# Reading a nanobody interface on a transcriptional regulator

The surface this nanobody covers is a mostly helical patch on a transcriptional regulator, with a short loop at one edge. Every structure and binding effect described here comes from computation, not experiment.

Target sequence: MKKNPTDKILMLLKMRGEATALVIAEELAITKEGARKHLLNLSADGLIEATAQSGGVGRPSARYSLTEKGMARFPDSHADITVQLLKSVKSLLGENALNLLIGDREAIVYQKYNKALTGAETLDQKLKILSQKRSEEGYMAEWKKEDDTYYLTENHCPICAAATECQGFCRSELNNFRQLLGPEYNIERTEYILDSGKRCTYKIEKI

Starting nanobody: EVQLVESGGGVVQPGGSLRLSCVASRISIAYNLMAWYRQTPGNQRDWLATIMSAGITKYADSVKGRFTVSRDNAKNTVYLQMNSLRPEDTALYYCRDMSYNYWGQGTLVTVSS

Structure prediction before any mutation:
């Protein structure tokens, strides 16, 4: 993986907690002006913040640290451990145990969205609320109506690693949409991110 | 081949009760969204009730309070308990696996005095 100066600065700040432009320039073996330029760009992007140093000898100097947005640039292993746990449940406890866990999550997700849909009476209203809630959870959802047909599109799958390991999550999602949107609609997945698709698309038509 | 087989239909007087069963074979329905529908003569199929794997249920207004859907996953079976039956409940009753879109053949319920 290529390490550019901005990635090196973010890593340095992660490891040190905070640093001055001078420390950053010395550690990265770049000019002080070069370091300042990178720090301005990183600050403009909302990845770092500056605070005034007090209590030192001489004039105050700025100390830079990661913002919450900057901290989010670093990987975690939650997806890996989730996949390993799913594999272990399947191998040690069997497919039925895995399906019980998926069913439990299905019910929790259903109740959350059903509560959000309280008062929604038309499919338009339901899709507006549902797509907004799905997007808040990272699915990047949108919907449209073309003639008598509705489409719900999810441009990202935030649980993709788990869904790749266990197809039951995809079944669970479709079960929830069918129950949430109503039994008078046929809902089928016409584009599927786990099967050659770039996203998930659901076609919704009245029975 | 996958089969859903309804049973428990019959002739009953108004105010009576019946319990329908839907037994699945060649597929486990324990984790599937299951539903009951009915079709009256000359009409389209009407949805009655849905039950999730975790037991959450939803009912059509026409049957709420009178019908109860339940499941016994160990027997791979879904039930519809029908109480306070009326002549307008006379219909062919269908079980549906909504997760995979399978339908049963139906069981006839006749409510007549």
């Amino acid at each position: 993986m290529k390490k550019n100066p901005t990635d090196k600065i973010l890593m340095l700040l992660k490891m040190r907690g905070e640093a001055t432009a001078l420390v950053i320039a010395e550690e990265l073996a770049i000019t002080k002006e070069g370091a300042r330029k990178h720090l301005l760009n990183l600050s403009a992007d909302g990845l770092i913040e500056a605070t005034a140093q007090s209590g030192g000898v001489g004039r105050p100097s700025a100390r830079y640290s990661l913002t919450e947005k900057g901290m989010a640039r670093f990987p975690d292993s939650h997806a890996d451990i989730t996949v390993q746990l799913l594999k272990s449940v399947k191998s040690l406890l069997g497919e039925n145990a895995l399906n019980l866990l998926i069913g439990d999550r299905e019910a929790i997700v259903y109740q959350k969205y059903n509560k959000a849909l309280t008062g929604a009476e038309t499919l338009d209203q339901k899709l507006k609320i549902l797509s907004q809630k799905r997007s808040e959870e990272g699915y990047m959802a949108e919907w449209k109506k073309e003639d008598d047909t509705y489409y719900l599109t999810e441009n990202h799958c935030p649980i993709c690693a788990a869904a790749t390991e266990c197809q039951g999550f995809c079944r669970s999602e479709l079960n929830n949409f069918r129950q949430l949107l109503g039994p008078e609609y046929n809902i089928e997945r016409t584009e599927y991110i786990l099967d050659s698709g770039k996203r998930c698309t659901y076609k919704i038509e009245k029975i | 081949e996958v089969q859903l087989v309804e049973s428990g239909g019959g002739v009953v007087q108004p105010g009576g009760s019946l319990r329908l069963s839907c037994v699945a074979s060649r597929i486990s329905i324990a984790y599937n969204l299951m539903a009951w529908y009915r079709q009256t003569p000359g009409n389209q199929r009407d949805w009655l009730a849905t039950i999730m794997s975790a037991g959450i249920t939803k009912y059509a207004d026409s049957v709420k309070g009178r019908f109860t859907v339940s499941r016994d996953n160990a027997k791979n079976t879904v039930y519809l308990q029908m109480n306070s039956l009326r002549p307008e409940d006379t219909a062919l009753y269908y079980c549906r696996d909504m997760s995979y879109n399978y339908w049963g053949q139906g069981t006839l319920v006749t409510v007549s005095s």

Residues are numbered sequentially along each chain, not by an antibody scheme. All mutations are in the binder, and each candidate is compared with the parent sequence, the best design so far.

## M52G+I56L

True or false: would M52G+I56L boost predicted affinity?

Prediction: False; affinity goes down.

In the binder's CDR2, M52 lies against target E106, Y110 and Q179, and I56 against target A107, Y110 and Q111. Glycine removes a side chain and leucine shifts a branch, plausibly loosening the fit around Y110. The candidate has no reliable pose, and the parent sequence stays.

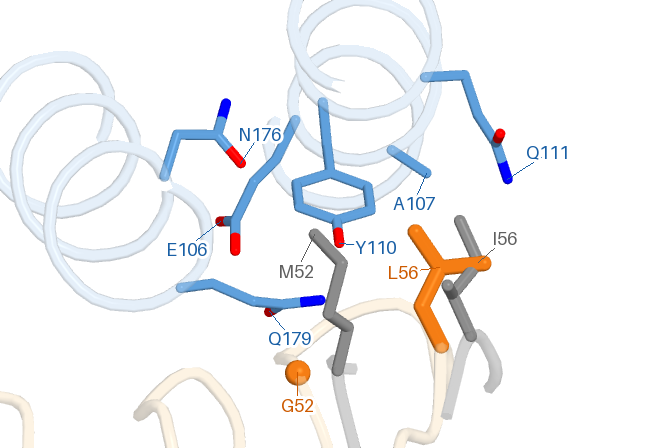
M52G+I56L near target E106, Y110 and Q179, with old side chains gray, new ones orange and target residues blue. Here and below, any dashes link polar atoms that lie close in one sampled model; the text goes by what most predictions agree on, which may be fewer bonds.

## N32A+M52K+A54T+K58R

Does N32A+M52K+A54T+K58R leave modelled binding better or worse?

Prediction: Much worse.

Binder N32 only grazes target R171, A54 skims target G103 and A107, and K58 hydrogen-bonds to the target's Q179 backbone. Putting a charge where M52 packs may be costly, but without a dependable pose no mutation can be singled out.

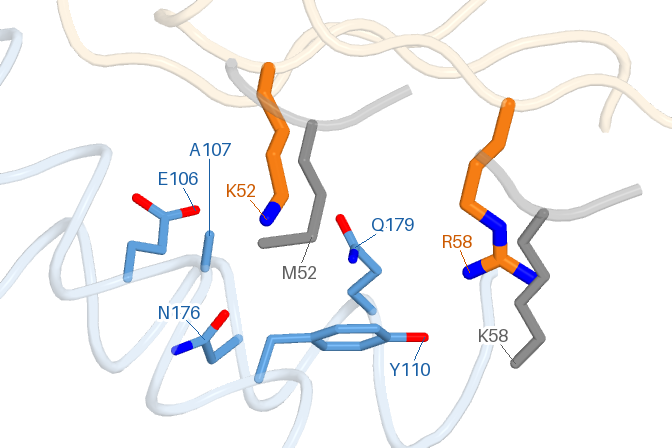
M52K and K58R beside target E106, Y110 and Q179.

## M52T+A54T

How would you describe the predicted impact of M52T+A54T?

Prediction: Strongly negative, most likely.

Threonine is short and branched. It may lack methionine's reach at binder position 52 and crowd the target helix at 54, though no trustworthy complex emerges to confirm this.

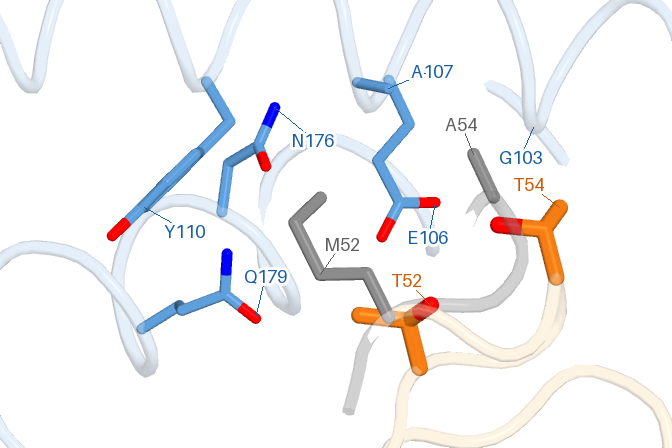
M52T+A54T near target G103, A107 and Y110.

## Y31V+L33F+M52Q+S99Y

Suppose someone swaps in Y31V+L33F+M52Q+S99Y. Is that a predicted upgrade?

Prediction: No, more of a wash.

In CDR1, Y31 rests on target N99 and L100. V31 keeps N99, reaches target R171 and makes backbone hydrogen bonds to R171 and N175. F33 adds target E106 to leucine's contacts with N175 and Q179.

However, binder Q52 retains only target Y110. In CDR3, Y99 touches target R171 and L174 but lacks serine's hydrogen bond to N175. Gains and losses seem to cancel, and the parent sequence stays.

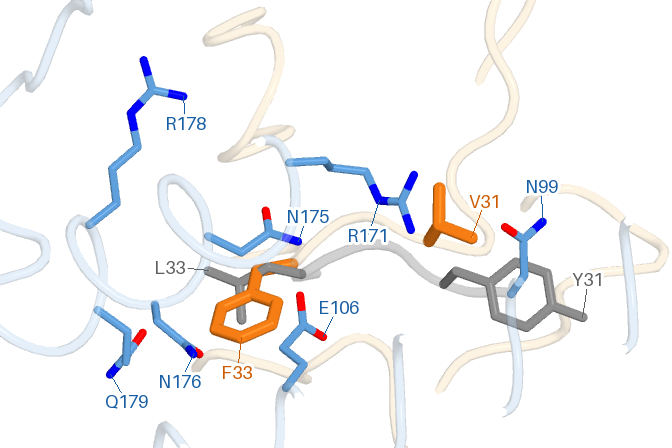
Y31V and L33F among target N99, E106, R171 and N175.

## Y31K+I56K+R96K+Y100F

Does the Y31K+I56K+R96K+Y100F candidate lose predicted affinity?

Prediction: Yes, a great deal.

Lysines replace the binder's packing residues Y31 and I56, perhaps bringing charge into sheltered spots. Binder R96 has little target contact to lose, and F100 retains the ring with which Y100 meets target R171. The candidate's placement is unresolved, so blame is uncertain.

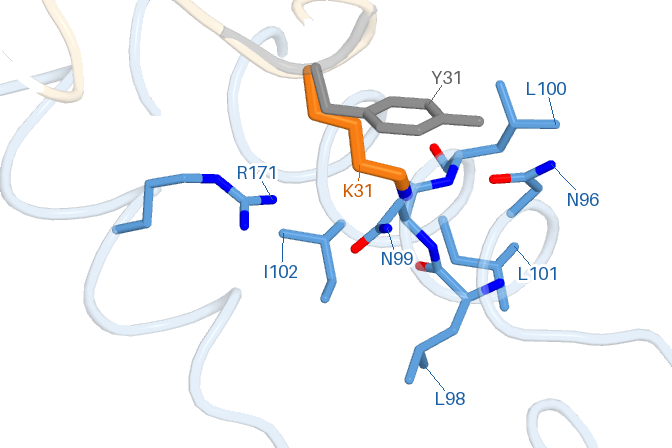
Y31K, laid onto the parent's pose, near target N99, L100 and R171.

## A54G+I56K

True or false: would A54G+I56K raise predicted affinity?

Prediction: False; affinity falls sharply.

Binder A54 contributes little contact, whereas I56 covers target A107, Y110 and Q111. A flexible, charged lysine probably suits that surface poorly, although no convincing pose is found.

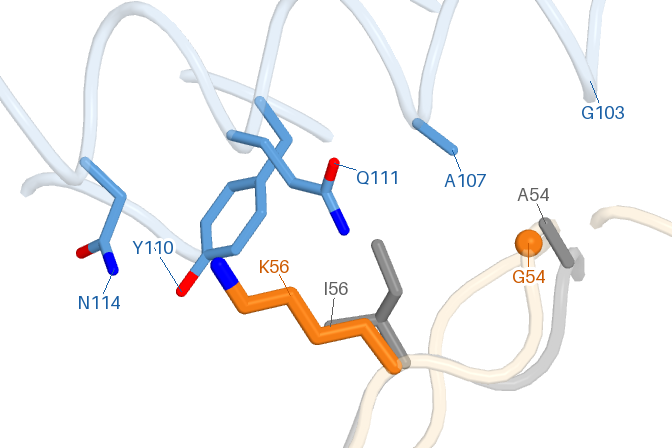
A54G+I56K, laid onto the parent's pose, beside target A107, Y110 and Q111.

## M52G+K58R

Is modelled binding better or worse with M52G+K58R?

Prediction: Worse.

Arginine could in principle keep binder K58's hydrogen bond to the target backbone, but glycine cannot replace M52's packing. That loss is the likelier cause, with no firm pose to check it against.

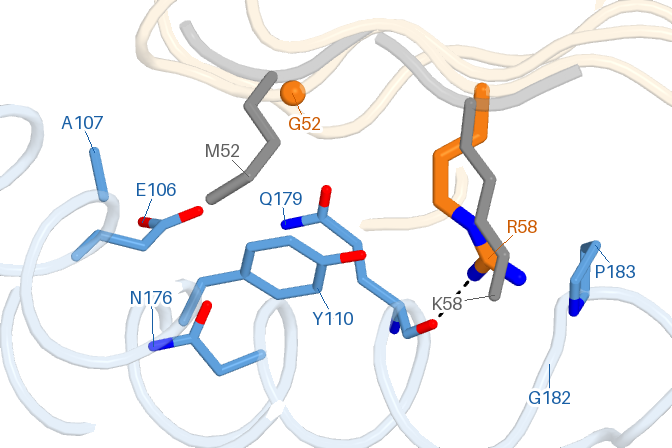
M52G+K58R near target E106, Y110 and Q179.

## Y31S+N32Q+M52N+S99Y

What is the expected impact of Y31S+N32Q+M52N+S99Y on binding?

Prediction: Negative, most likely.

Small polar residues replace binder Y31 and M52, probably shedding packing against target N99 and Y110. Q32 lengthens a marginal side chain, and Y99 has already appeared in a level candidate. The pose is uncertain, and the starting design remains the parent sequence.

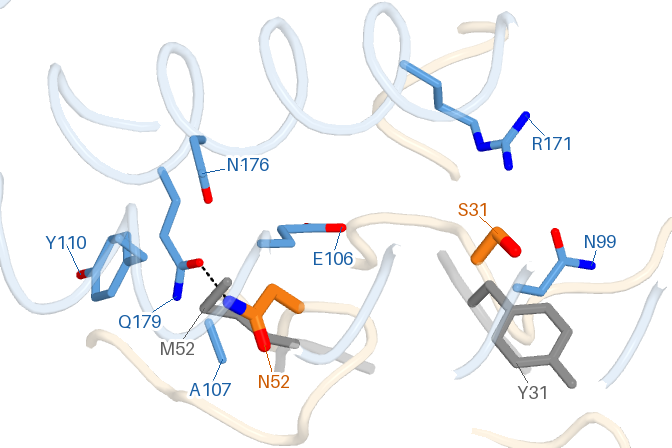
Y31S and M52N near target N99, Y110 and Q179.

## Y31L+S99G

Suppose Y31L+S99G goes in. Is that an upgrade for predicted binding?

Prediction: Yes, a large upgrade.

Binder L31 keeps target N99, trades L100 for I102 and gains a backbone hydrogen bond to N175. G99 gives up serine's contacts with target R171 and N175 and only brushes R178. Elsewhere, binder T50 gains a hydrogen bond to target Q179, and M52 reaches target N175 and N176.

A compact hydrophobic residue at 31 may let the loops settle more closely, but neither mutation is tested alone. This candidate becomes the parent sequence.

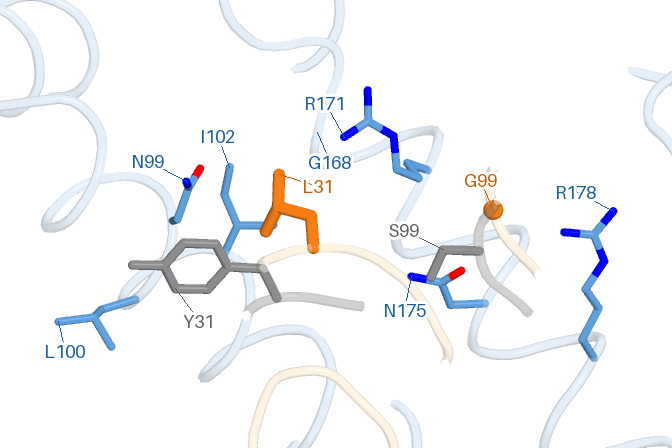
Y31L+S99G among target N99, I102, R171 and N175.

## N32D+A54G+K58R+G99D

Does N32D+A54G+K58R+G99D cost the binder predicted affinity?

Prediction: No, it gains affinity.

Binder positions 32 and 99, previously almost out of contact, now form salt bridges with target R171, and D99 also hydrogen-bonds to target N175. Binder G54 makes a backbone hydrogen bond to target E106, while R58 preserves lysine's contacts with target Q179. Binder L31 and M52 lose their links to N175.

Pairing acids with the arginine is an appealing explanation, though credit belongs to the whole set. All four mutations carry forward into the new parent sequence.

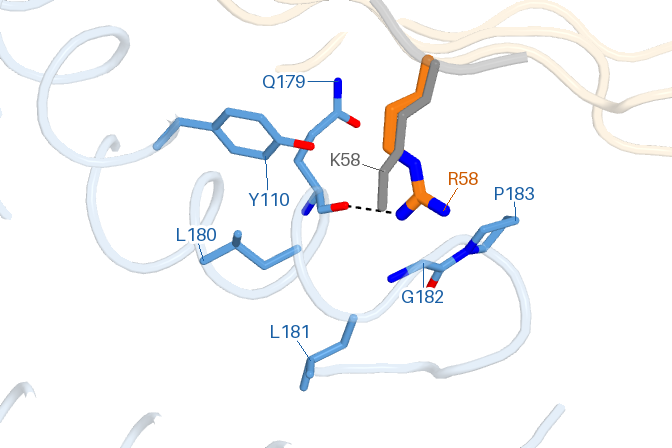
K58R beside target Y110, Q179 and P183.

## L31E+T50A

True or false: would L31E+T50A strengthen predicted binding?

Prediction: False; binding is far weaker.

Glutamate puts a charge where binder L31 meets target N99 and I102, and alanine removes the hydroxyl available for T50's hydrogen bond to target Q179. Either could matter, and no credible pose separates them.

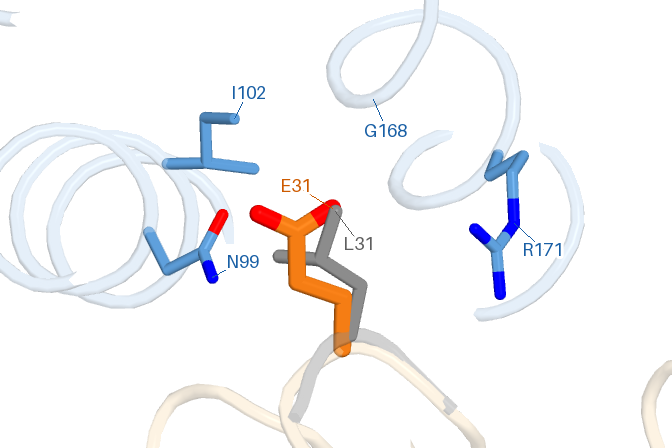
L31E, laid onto the parent's pose, near target N99, I102 and R171.

## L31A+T50H

Does L31A+T50H make computed binding better or worse?

Prediction: Far worse.

Binder A31 may be too short to reach target I102. Histidine can hydrogen-bond, but its ring may not fit where binder T50 meets target Q179. Both ideas are inferences, since the complex cannot be placed reliably.

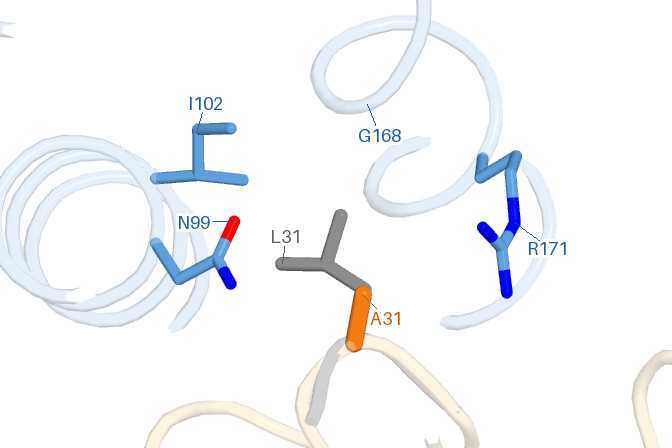
L31A, laid onto the parent's pose, near target N99 and I102.

## I56E+R58K

How would you rate the predicted effect of I56E+R58K?

Prediction: Negative, most likely.

Binder E56 keeps isoleucine's contacts and adds a hydrogen bond to target Q111, while K58 holds target Q179 as arginine does. The contacts do not explain the decline, though stripping water from a carboxylate near target A107 and Y110 could be expensive.

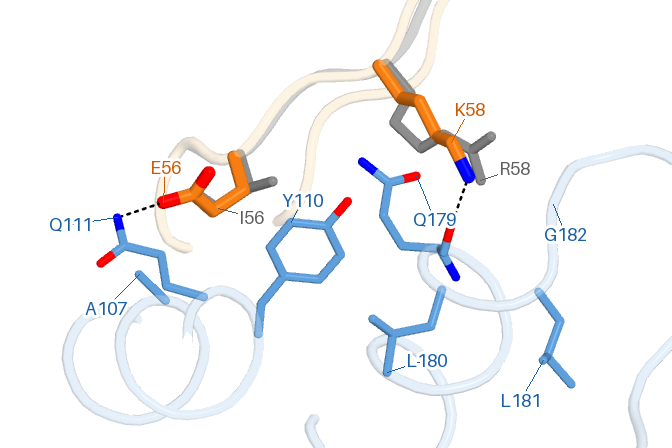
I56E+R58K beside target A107, Y110, Q111 and Q179.

## L33V+M52I+I56L+R58G

Imagine swapping in L33V+M52I+I56L+R58G. Does predicted binding get an upgrade?

Prediction: No, a steep downgrade.

Valine shortens binder L33, which lies against target N175 and R178. I52 and L56 reshape the packing around target Y110, and G58 removes the side chain that reaches target Q179. No dependable pose results, so keeping residues hydrophobic may not be enough.

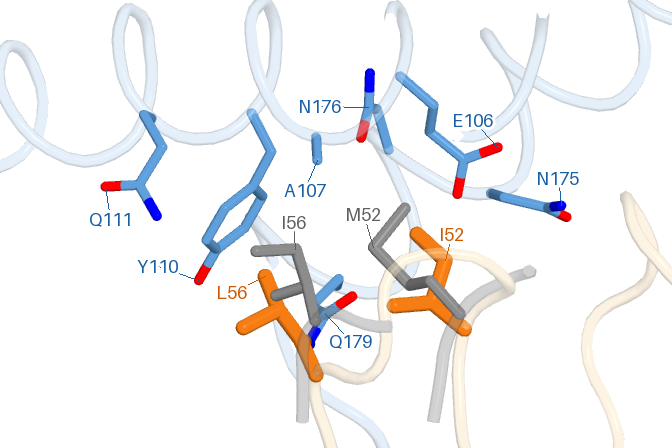
M52I and I56L near target E106, Y110 and Q179.

## I56N+R58G

Does the I56N+R58G candidate lose affinity in the model?

Prediction: Yes, much affinity is lost.

Binder N56 only skims target Y110 and Q179, and G58 has no lasting contact. The pose shifts: binder L33 leaves target N175 and R178, framework W47 leaves target P183, and binder S28 meets target E95 and N96. This suggests that I56 and R58 together help anchor the nanobody.

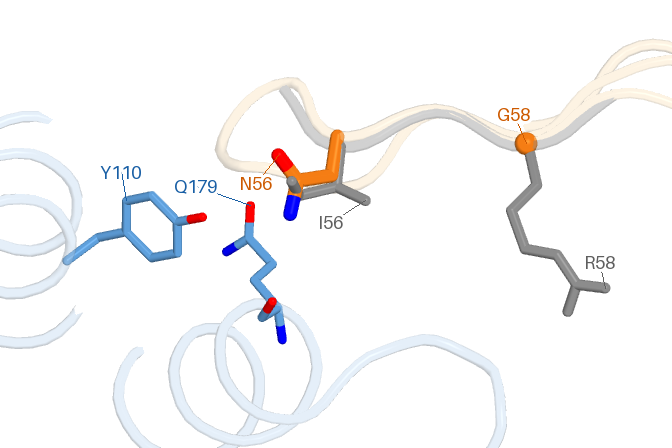
I56N+R58G near target Y110 and Q179, with the old binder laid onto the new pose.

## I56F+D99E

True or false: would I56F+D99E boost computed affinity?

Prediction: False; affinity drops heavily.

Binder F56 touches the same target residues as isoleucine. E99 keeps the salt bridge to target R171 but loses aspartate's hydrogen bond to N175. Both side chains are larger and may strain the fit, but the contacts hardly account for so big a fall.

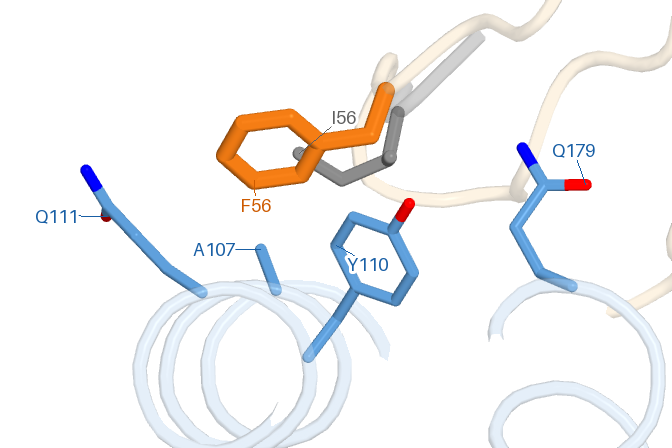
I56F against target A107, Y110, Q111 and Q179.

## L31Y+M52G+I56L+D99S

Is predicted binding better or worse after L31Y+M52G+I56L+D99S?

Prediction: Much worse.

Binder positions 31 and 99 revert to their starting residues, giving up leucine against target I102 and an acid beside target R171. M52G+I56L, already unfavorable in the starting design, probably compounds this. The pose is unresolved, and the parent sequence stands.

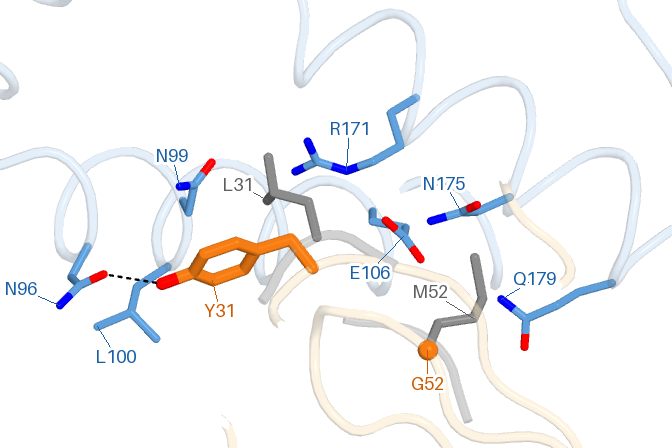
L31Y and M52G near target N99, E106 and Q179.

## The resulting design

The best design overall carries Y31L+N32D+A54G+K58R+S99D. It is predicted to bind far better than the starting nanobody, with a confidently modelled interface.

Final nanobody: EVQLVESGGGVVQPGGSLRLSCVASRISIALDLMAWYRQTPGNQRDWLATIMSGGITRYADSVKGRFTVSRDNAKNTVYLQMNSLRPEDTALYYCRDMDYNYWGQGTLVTVSS

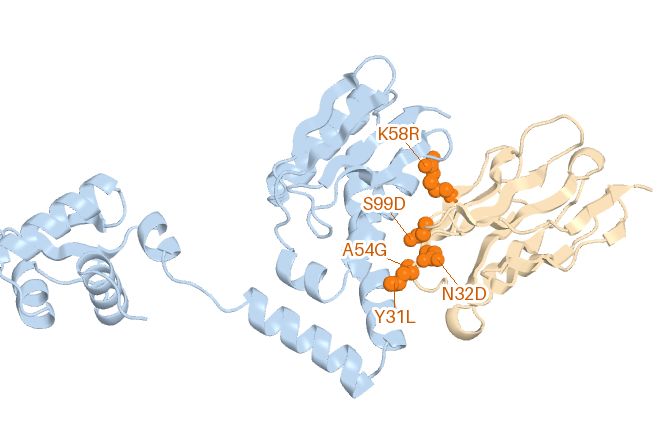
The whole final complex, with the target pale blue, the binder pale orange and side chains that differ from the start as orange spheres.

## What this target wants

The predictions favor a compact hydrophobic residue, leucine, at binder position 31 against target N99 and I102. They favor aspartates at binder 32 and 99 facing target R171, with D99 also reaching N175. Binder L33 and W47 supply packing against target N175, R178 and P183.

In CDR2, the favored arrangement has methionine at 52 and isoleucine at 56 around target Y110. Binder S53 and G54 hydrogen-bond to target E106. Target Q179 is met by a small hydroxyl side chain at binder 50 and a long basic one at 58.

The predictions argue against charged or very small residues at binder 31, shortening M52, replacing T50 or I56, and removing the side chain at 58. Because every candidate combines mutations, these preferences are better supported as a set than one position at a time.